Q: The target is a molybdopterin-dependent oxidoreductase from unclassified Nocardioides, possibly just one domain of it.

Target sequence: MWSDRFGHPASDTWRLLVSGDGVVGDRVHALADLQAFTTHTCGRWTGVPVRTLLAHAGLRPGASRVVAVGVDELGRVRLPLSLAGALEALVAWELDGRPLPSDDGYPARLVVPGRTALTRLRELQVTAAASTPDGTPGPPALAGSVRPA

Starting minibinder: MKSKKEKELEEFLEINIELLISILVDDFGIPPEEAAKGMAKTFYNKEKLEKYIKKQIKKAKFSKKKAKLLNEIFSTQFSSFYKYLKELEEEEE

The predicted pose of the binder on its target:
Amino acid sequence: MWSDRFGHPASDTWRLLVSGDGVVGDRVHALADLQAFTTHTCGRWTGVPVRTLLAHAGLRPGASRVVAVGVDELGRVRLPLSLAGALEALVAWELDGRPLPSDDGYPARLVVPGRTALTRLRELQVTAAASTPDGTPGPPALAGSVRPA
Amino acid sequence: MKSKKEKELEEFLEINIELLISILVDDFGIPPEEAAKGMAKTFYNKEKLEKYIKKQIKKAKFSKKKAKLLNEIFSTQFSSFYKYLKELEEEEE
């Protein structure tokens, strides 16, 4: 297991939580747990489809949204997705066959086709469509724009 | 005119079946038409689904760890579906 230059073995302590009232039960995955699933490559990215993780947690009737929660240089970031959009997403831990760079979402990120990805993914919150806006972020400026707060 | 629960069931069935077919194609390498047929024959009966999945895992010769994980995925997802169907039957009594 490798460490980044900040002296923290991030992959050893990193966890992905799959939760919410849209799944039968919460699931917590270490990086090694994610790597036990069948992996997929989408372009340059390698990881596990979100749809596989949702099926593992047991997708419930009425589930309609997934809020992805990650961490960037400015803090926690939330990306609301429709369920349909989330089912096409990938949780990726490799770029071009190598671990993600520290500044590019290490140890794992969310990749959503045609949209800005979330770095350092921490949660997938599966919810019913009770109140949340549809969450239609604009297209990324190219290589995944960095933005302000 | 469909009730809220009937619409919810139809949406869940569509999503559930498509999701599990995708896993059969992606993880087992089963051709999409064959996966769809296998799912169509088994989705209505939990025992048949479990038997079908165990057969596919054995044919694919997955490692013990991978086989356990795949069984968990299918069992969890279809238990959610069958639990929902049972709850609907009890409400209609």
């Amino acid at each position: 297991m490798w460490s980044d230059r900040f002296g923290h073995p991030a992959s050893d302590t990193w966890r992905l939580l799959v939760s919410g009232d849209g799944v039968v039960g919460d699931r917590v995955h270490a990086l090694a747990d994610l790597q036990a699933f069948t992996t997929h490559t989408c372009g340059r990215w390698t990881g596990v489809p979100v749809r596989t993780l949702l099926a593992h947690a047991g997708l419930r009737p009425g589930a309609s949204r997934v809020v992805a929660v990650g961490v960037d240089e400015l803090g926690r970031v939330r990306l609301p997705l429709s369920l349909a959009g989330a089912l096409e997403a990938l949780v990726a831990w490799e770029l071009d066959g190598r671990p993600l760079p520290s500044d590019d979402g290490y140890p794992a990120r969310l990749v959503v086709p045609g949209r800005t990805a979330l770095t350092r993914l921490r949660e997938l919150q599966v919810t019913a469509a009770a109140s949340t806006p549809d969450g239609t972020p604009g297209p990324p400026a190219l290589a995944g724009s960095v933005r302000p707060a | 005119m469909k009730s809220k629960k009937e619409k919810e069931l139809e949406e869940f069935l569509e999503i559930n079946i498509e999701l599990l077919i995708s896993i059969l194609v992606d993880d087992f390498g089963i051709p999409p038409e064959e996966a769809a047929k296998g799912m169509a024959k088994t989705f209505y009966n939990k025992e048949k689904l479990e038997k079908y999945i165990k057969k596919q895992i054995k044919k694919a010769k997955f490692s013990k760890k991978k086989a356990k994980l795949l069984n968990e995925i299918f069992s969890t997802q279809f238990s959610s579906f069958y639990k929902y169907l049972k709850e609907l039957e009890e409400e209609e009594e």

A: All structures and binding effects here are computed, not measured.

Q: Which direction does predicted affinity move with the binder mutation D27S?

A: Upward. In the binder's first helix, Asp27 hydrogen-bonds to and rests against the target's Thr38, whereas serine only grazes it. Binder Glu8 and Asp26 also let go of target Gly62 and His40, respectively, so the contacts don't explain the gain. D27S joins the running best.

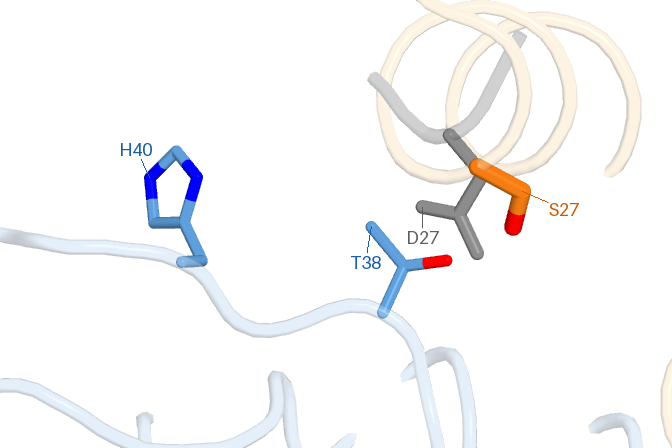
D27S near target Thr38 and His40, with the old side chain gray, the new one orange and target residues blue. Dashes in these pictures mark polar contacts in a single prediction; the description keeps to bonds found in a majority of the models.

Q: Should F12N go into affinity maturation?

A: No; it is predicted to undermine binding badly. Phe12, in the first helix, lies across the target loop of Leu59, Arg60 and Pro61. Asparagine reaches only Pro61, adding a hydrogen bond to its backbone, and the binder shifts. One polar bond apparently cannot replace a broad ring. Phe12 stays.

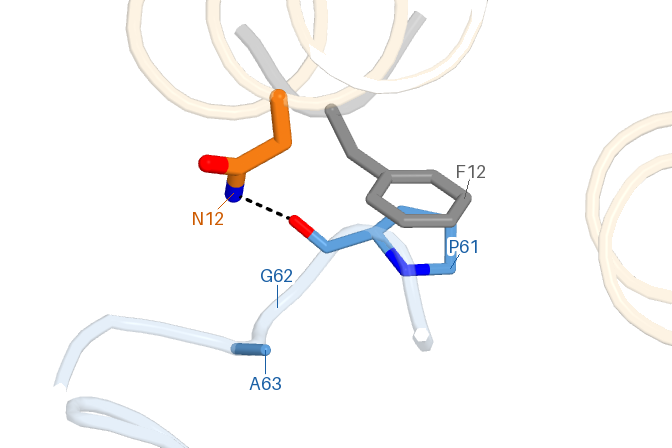
F12N near target Pro61, Gly62 and Ala63, with the old binder laid onto the new pose.

Q: Is L69K bad news for binding?

A: Yes, the prediction is weaker binding. Leu69, in the fourth helix, sits against the target's Ala36 and Phe37. Lysine touches both too, but probably suits this nonpolar patch less well, and binder Lys66 loses its hydrogen bond to target Thr38. Leu69 stays.

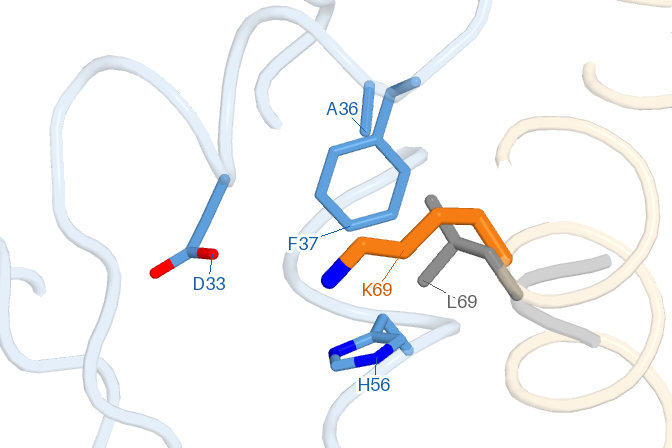
L69K near target Asp33, Ala36, Phe37 and His56.

Q: Is the S80D variant expected to keep, gain or lose binding?

A: It is expected to keep it. Ser80, in the fourth helix, hydrogen-bonds to the backbone of target Leu59; aspartate merely brushes target Val24. Elsewhere, binder Lys65 gains a salt bridge to target Asp33 while Lys66 loses its hydrogen bond, so the changes may cancel. The running best is unchanged.

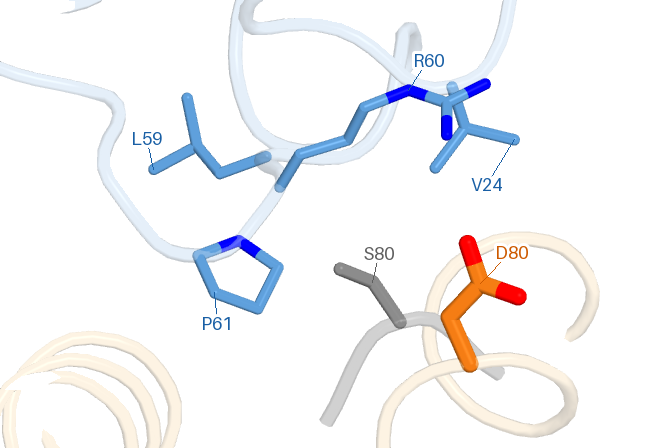
S80D near target Val24, Leu59, Arg60 and Pro61.

Q: If we make K5R, do we lose affinity?

A: No, we are predicted to gain it. Lys5, early in the first helix, has no lasting target contact, and arginine just skims target Pro61. Binder Leu9 now meets that proline, Lys65 meets target Ala36, and Gln77 moves its hydrogen bond from the backbone of target Leu59 to that of Ala55, while Ser80 loses its own. The benefit may be indirect. K5R is carried forward.

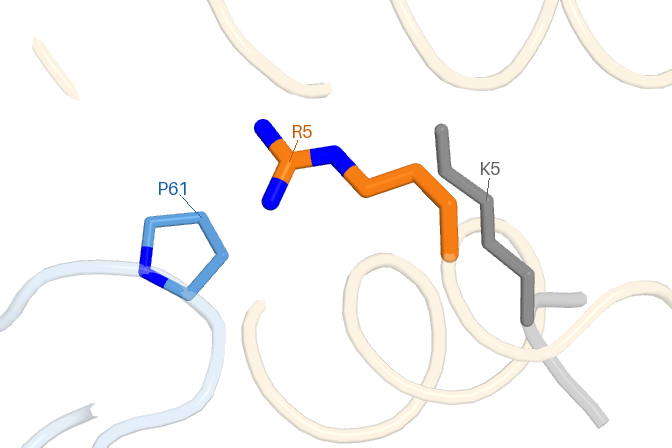
K5R near target Pro61.

Q: What is the expected outcome of E72K relative to the running best?

A: Binding is likely impaired. Glu72, in the fourth helix, hydrogen-bonds to target His56. Lysine gives up that bond and brings a positive charge close to target Arg27, which probably repels it. Glu72 stays.

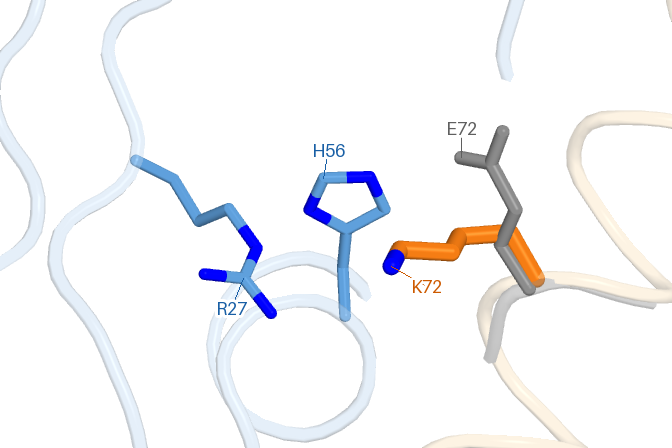
E72K near target Arg27 and His56.

Q: Which way does affinity move with Y84L?

A: Sharply downward, in the prediction. Tyr84, in the fourth helix, leans on target Pro61. So does leucine, but binder Leu9 loses that proline and Phe12 slips off target Leu59 and Arg60 toward Gly62. Aromatic rings pair well with proline, and this one may steady its neighbors. Tyr84 stays.

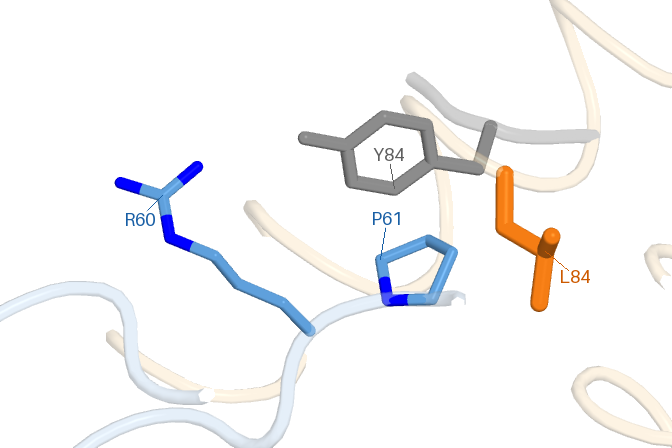
Y84L near target Arg60 and Pro61.

Q: Should E8Q go into affinity maturation?

A: It is optional; predicted binding is about the same. Glu8, in the first helix, lies against target Gly62, and glutamine touches both Gly62 and Pro61. The charge seems unimportant here. The running best keeps Glu8.

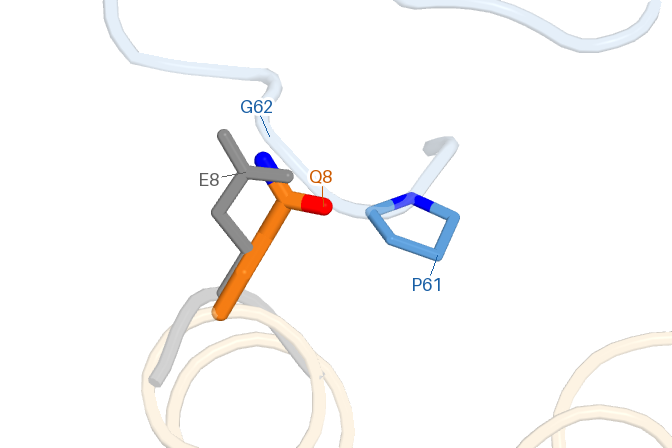
E8Q near target Pro61 and Gly62.

Q: Is I73H bad news?

A: Yes, the predicted loss is large. Ile73, in the fourth helix, nestles among the target's Phe37, Ala55 and His56. With histidine, no reliable binding arrangement emerges. A rigid, polar ring probably fits this largely nonpolar site poorly, and the mutation is dropped.

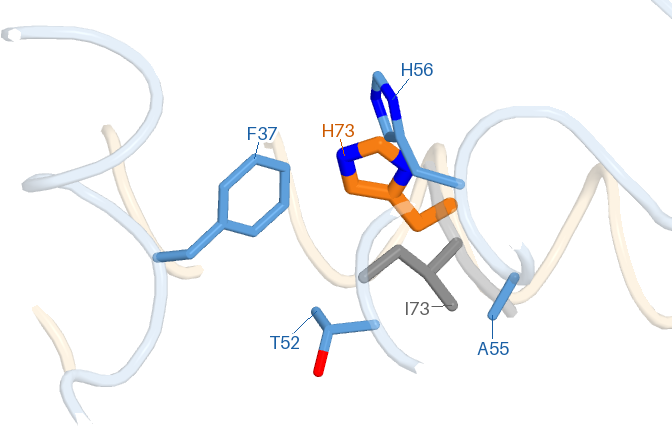
I73H laid onto the earlier pose, near target Phe37, Thr52, Ala55 and His56.

Q: Is L19E expected to keep, gain or lose binding?

A: It is expected to lose a great deal. Leu19, in the first helix, presses against target Arg51 and Ala55. Glutamate might in principle pair with the arginine, yet the binder finds no dependable placement. The site likely needs nonpolar contact and penalizes a buried charge. Leu19 stays.

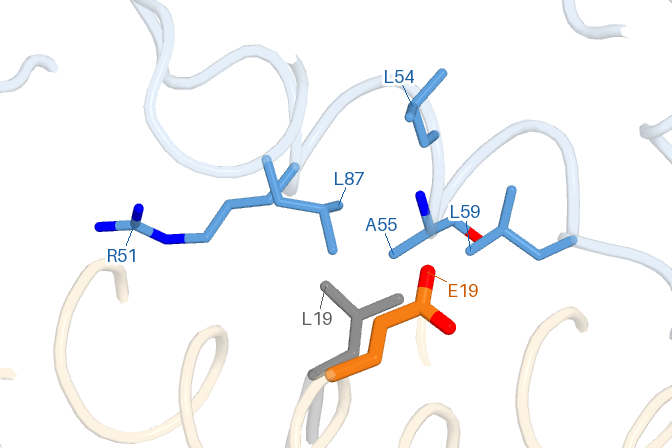
L19E laid onto the earlier pose, near target Arg51, Leu54, Ala55, Leu59 and Leu87.

Q: If we make F12E, do we lose affinity?

A: Yes, predicted affinity falls steeply. The ring covering target Leu59, Arg60 and Pro61 is gone, and the complex becomes uncertain. As with asparagine, a smaller polar side chain seems inadequate, even one opposite in charge to Arg60. Phe12 stays.

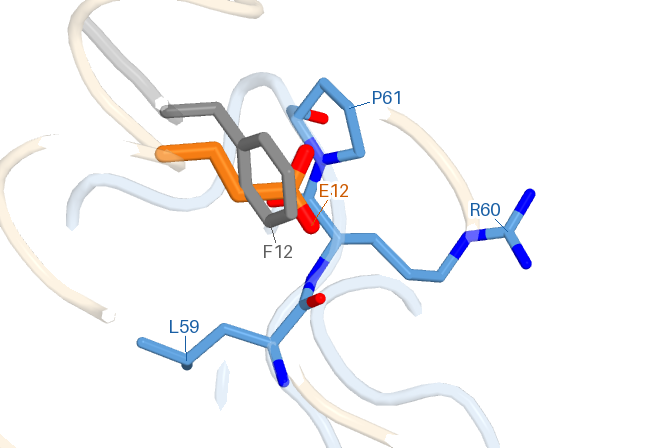
F12E laid onto the earlier pose, near target Leu59, Arg60 and Pro61.

Q: What is expected of I73L relative to the running best?

A: Binding is likely improved. Leucine touches the same target residues as isoleucine: Phe37, Ala55 and His56. Around it, binder Ile23 reaches target Thr52, Lys66 trades target Thr38 for Ala36, and Leu69 trades Ala36 for Asp33. Leucine's different branching may seat the helices better while keeping the site nonpolar. I73L joins the running best.

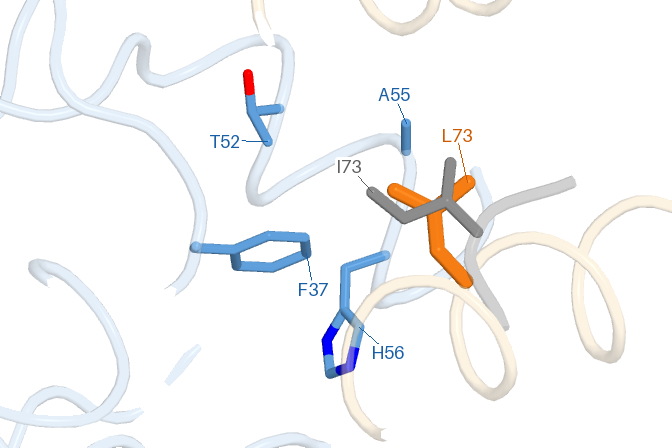
I73L near target Phe37, Thr52, Ala55 and His56.

Q: Which direction does affinity take with S80V?

A: It is predicted to stay about level. Ser80 by now only grazes target Val24. Valine makes fuller contact, but binder Thr76 loses its own contact with Val24, plausibly an even exchange. Ser80 stays.

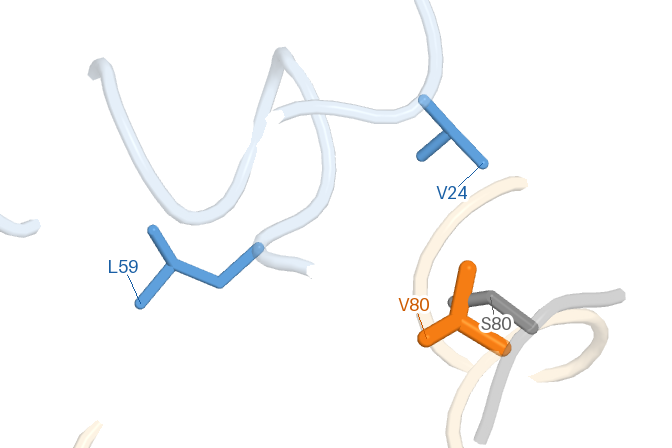
S80V near target Val24 and Leu59.

Q: Should K66A go into affinity maturation?

A: No; it is predicted to weaken binding. Lys66, in the fourth helix, lies along target Ala36 and Phe37, which alanine scarcely reaches. Lysine's long hydrocarbon stem probably provides useful packing. Lys66 stays.

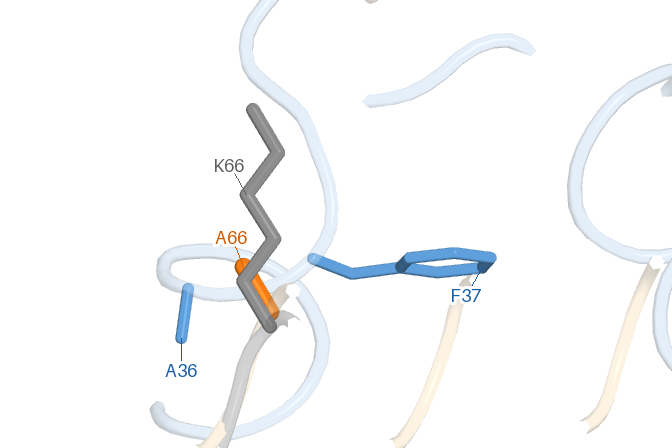
K66A near target Ala36 and Phe37.

Q: Is E72K bad news on the current running best?

A: Yes, and this time the predicted loss is large. Glutamate's hydrogen bond to target His56 disappears, and lysine finds no stable partner. The binder shifts, with its Glu8, Leu9 and Phe12 losing their contacts to target Gly62, Pro61 and Arg60, respectively, despite some new ones nearby. Both attempts suggest glutamate helps hold the binder in place, and it stays.

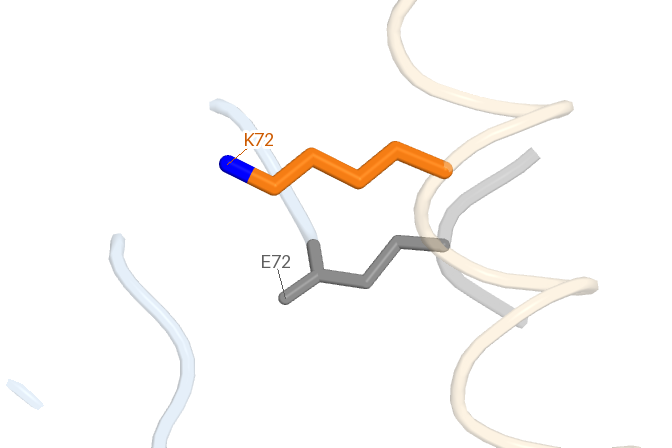
E72K with the old binder laid onto the new pose and no target residue close enough to draw.

Q: Is F12Y expected to keep, gain or lose binding?

A: It is expected to keep it. Tyrosine covers target Leu59, Arg60 and Pro61 just as phenylalanine does. Set beside asparagine and glutamate, this suggests the ring is what matters. The running best retains Phe12.

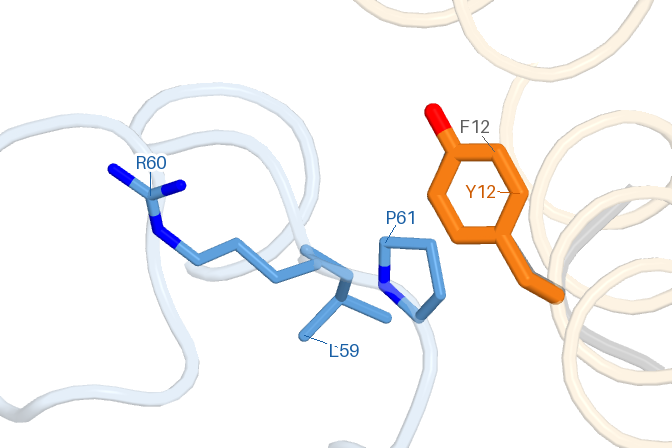
F12Y near target Leu59, Arg60 and Pro61.

Q: If we make L73K, do we lose affinity?

A: Yes, the predicted fall is severe. Leucine fills the space among target Phe37, Ala55 and His56, while lysine yields no credible complex. Like histidine, it probably forces a polar group where a nonpolar one belongs. Leu73 stays.

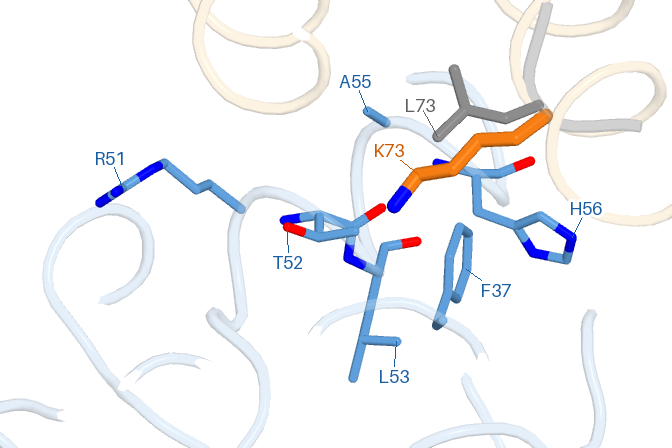
L73K laid onto the earlier pose, near target Phe37, Arg51, Thr52, Leu53, Ala55 and His56.

Q: Which design is best overall?

A: The one carrying K5R, D27S and I73L. It is predicted to bind far better than the start, with a confidently modelled interface.

Final sequence: MKSKREKELEEFLEINIELLISILVDSFGIPPEEAAKGMAKTFYNKEKLEKYIKKQIKKAKFSKKKAKLLNELFSTQFSSFYKYLKELEEEEE

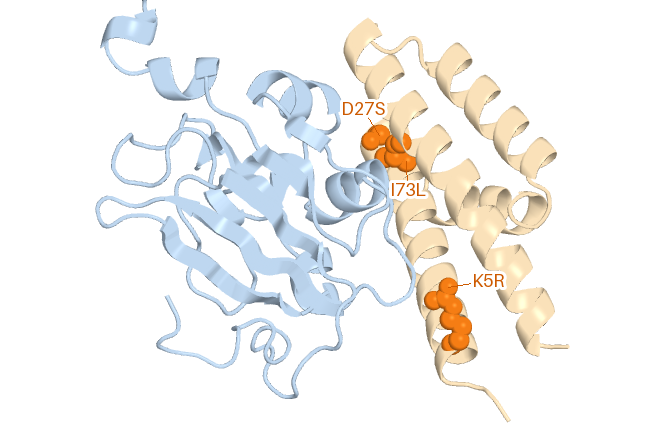
The final complex, with the target pale blue, the binder pale orange and side chains that differ from the start as orange spheres.

Q: What does this target want from a binder?

A: The predictions favor nonpolar contacts from the first and fourth helices. Binder position 73 does best with leucine against target Phe37, Ala55 and His56. Leu19 suits target Arg51 and Ala55, while Leu69 and the long Lys66 cover Phe37. The target loop around Pro61 favors aromatic rings: phenylalanine or tyrosine at binder position 12, and tyrosine at 84.

Among polar residues, the predictions favor binder Glu72 for its hydrogen bond to target His56, along with Arg5 and Ser27, whose advantages are less clearly explained. In the final design, Ser27 hydrogen-bonds to target Thr38, and binder Asp26 and Lys65 form salt bridges to target Arg51 and Asp33, though neither bridge is tested by mutation. Binder positions 8 and 80 tolerate the substitutions tried.

The predictions argue against small polar residues at binder position 12, charge at 19, histidine or lysine at 73, lysine at 69 or 72, and smaller side chains at 66 or 84.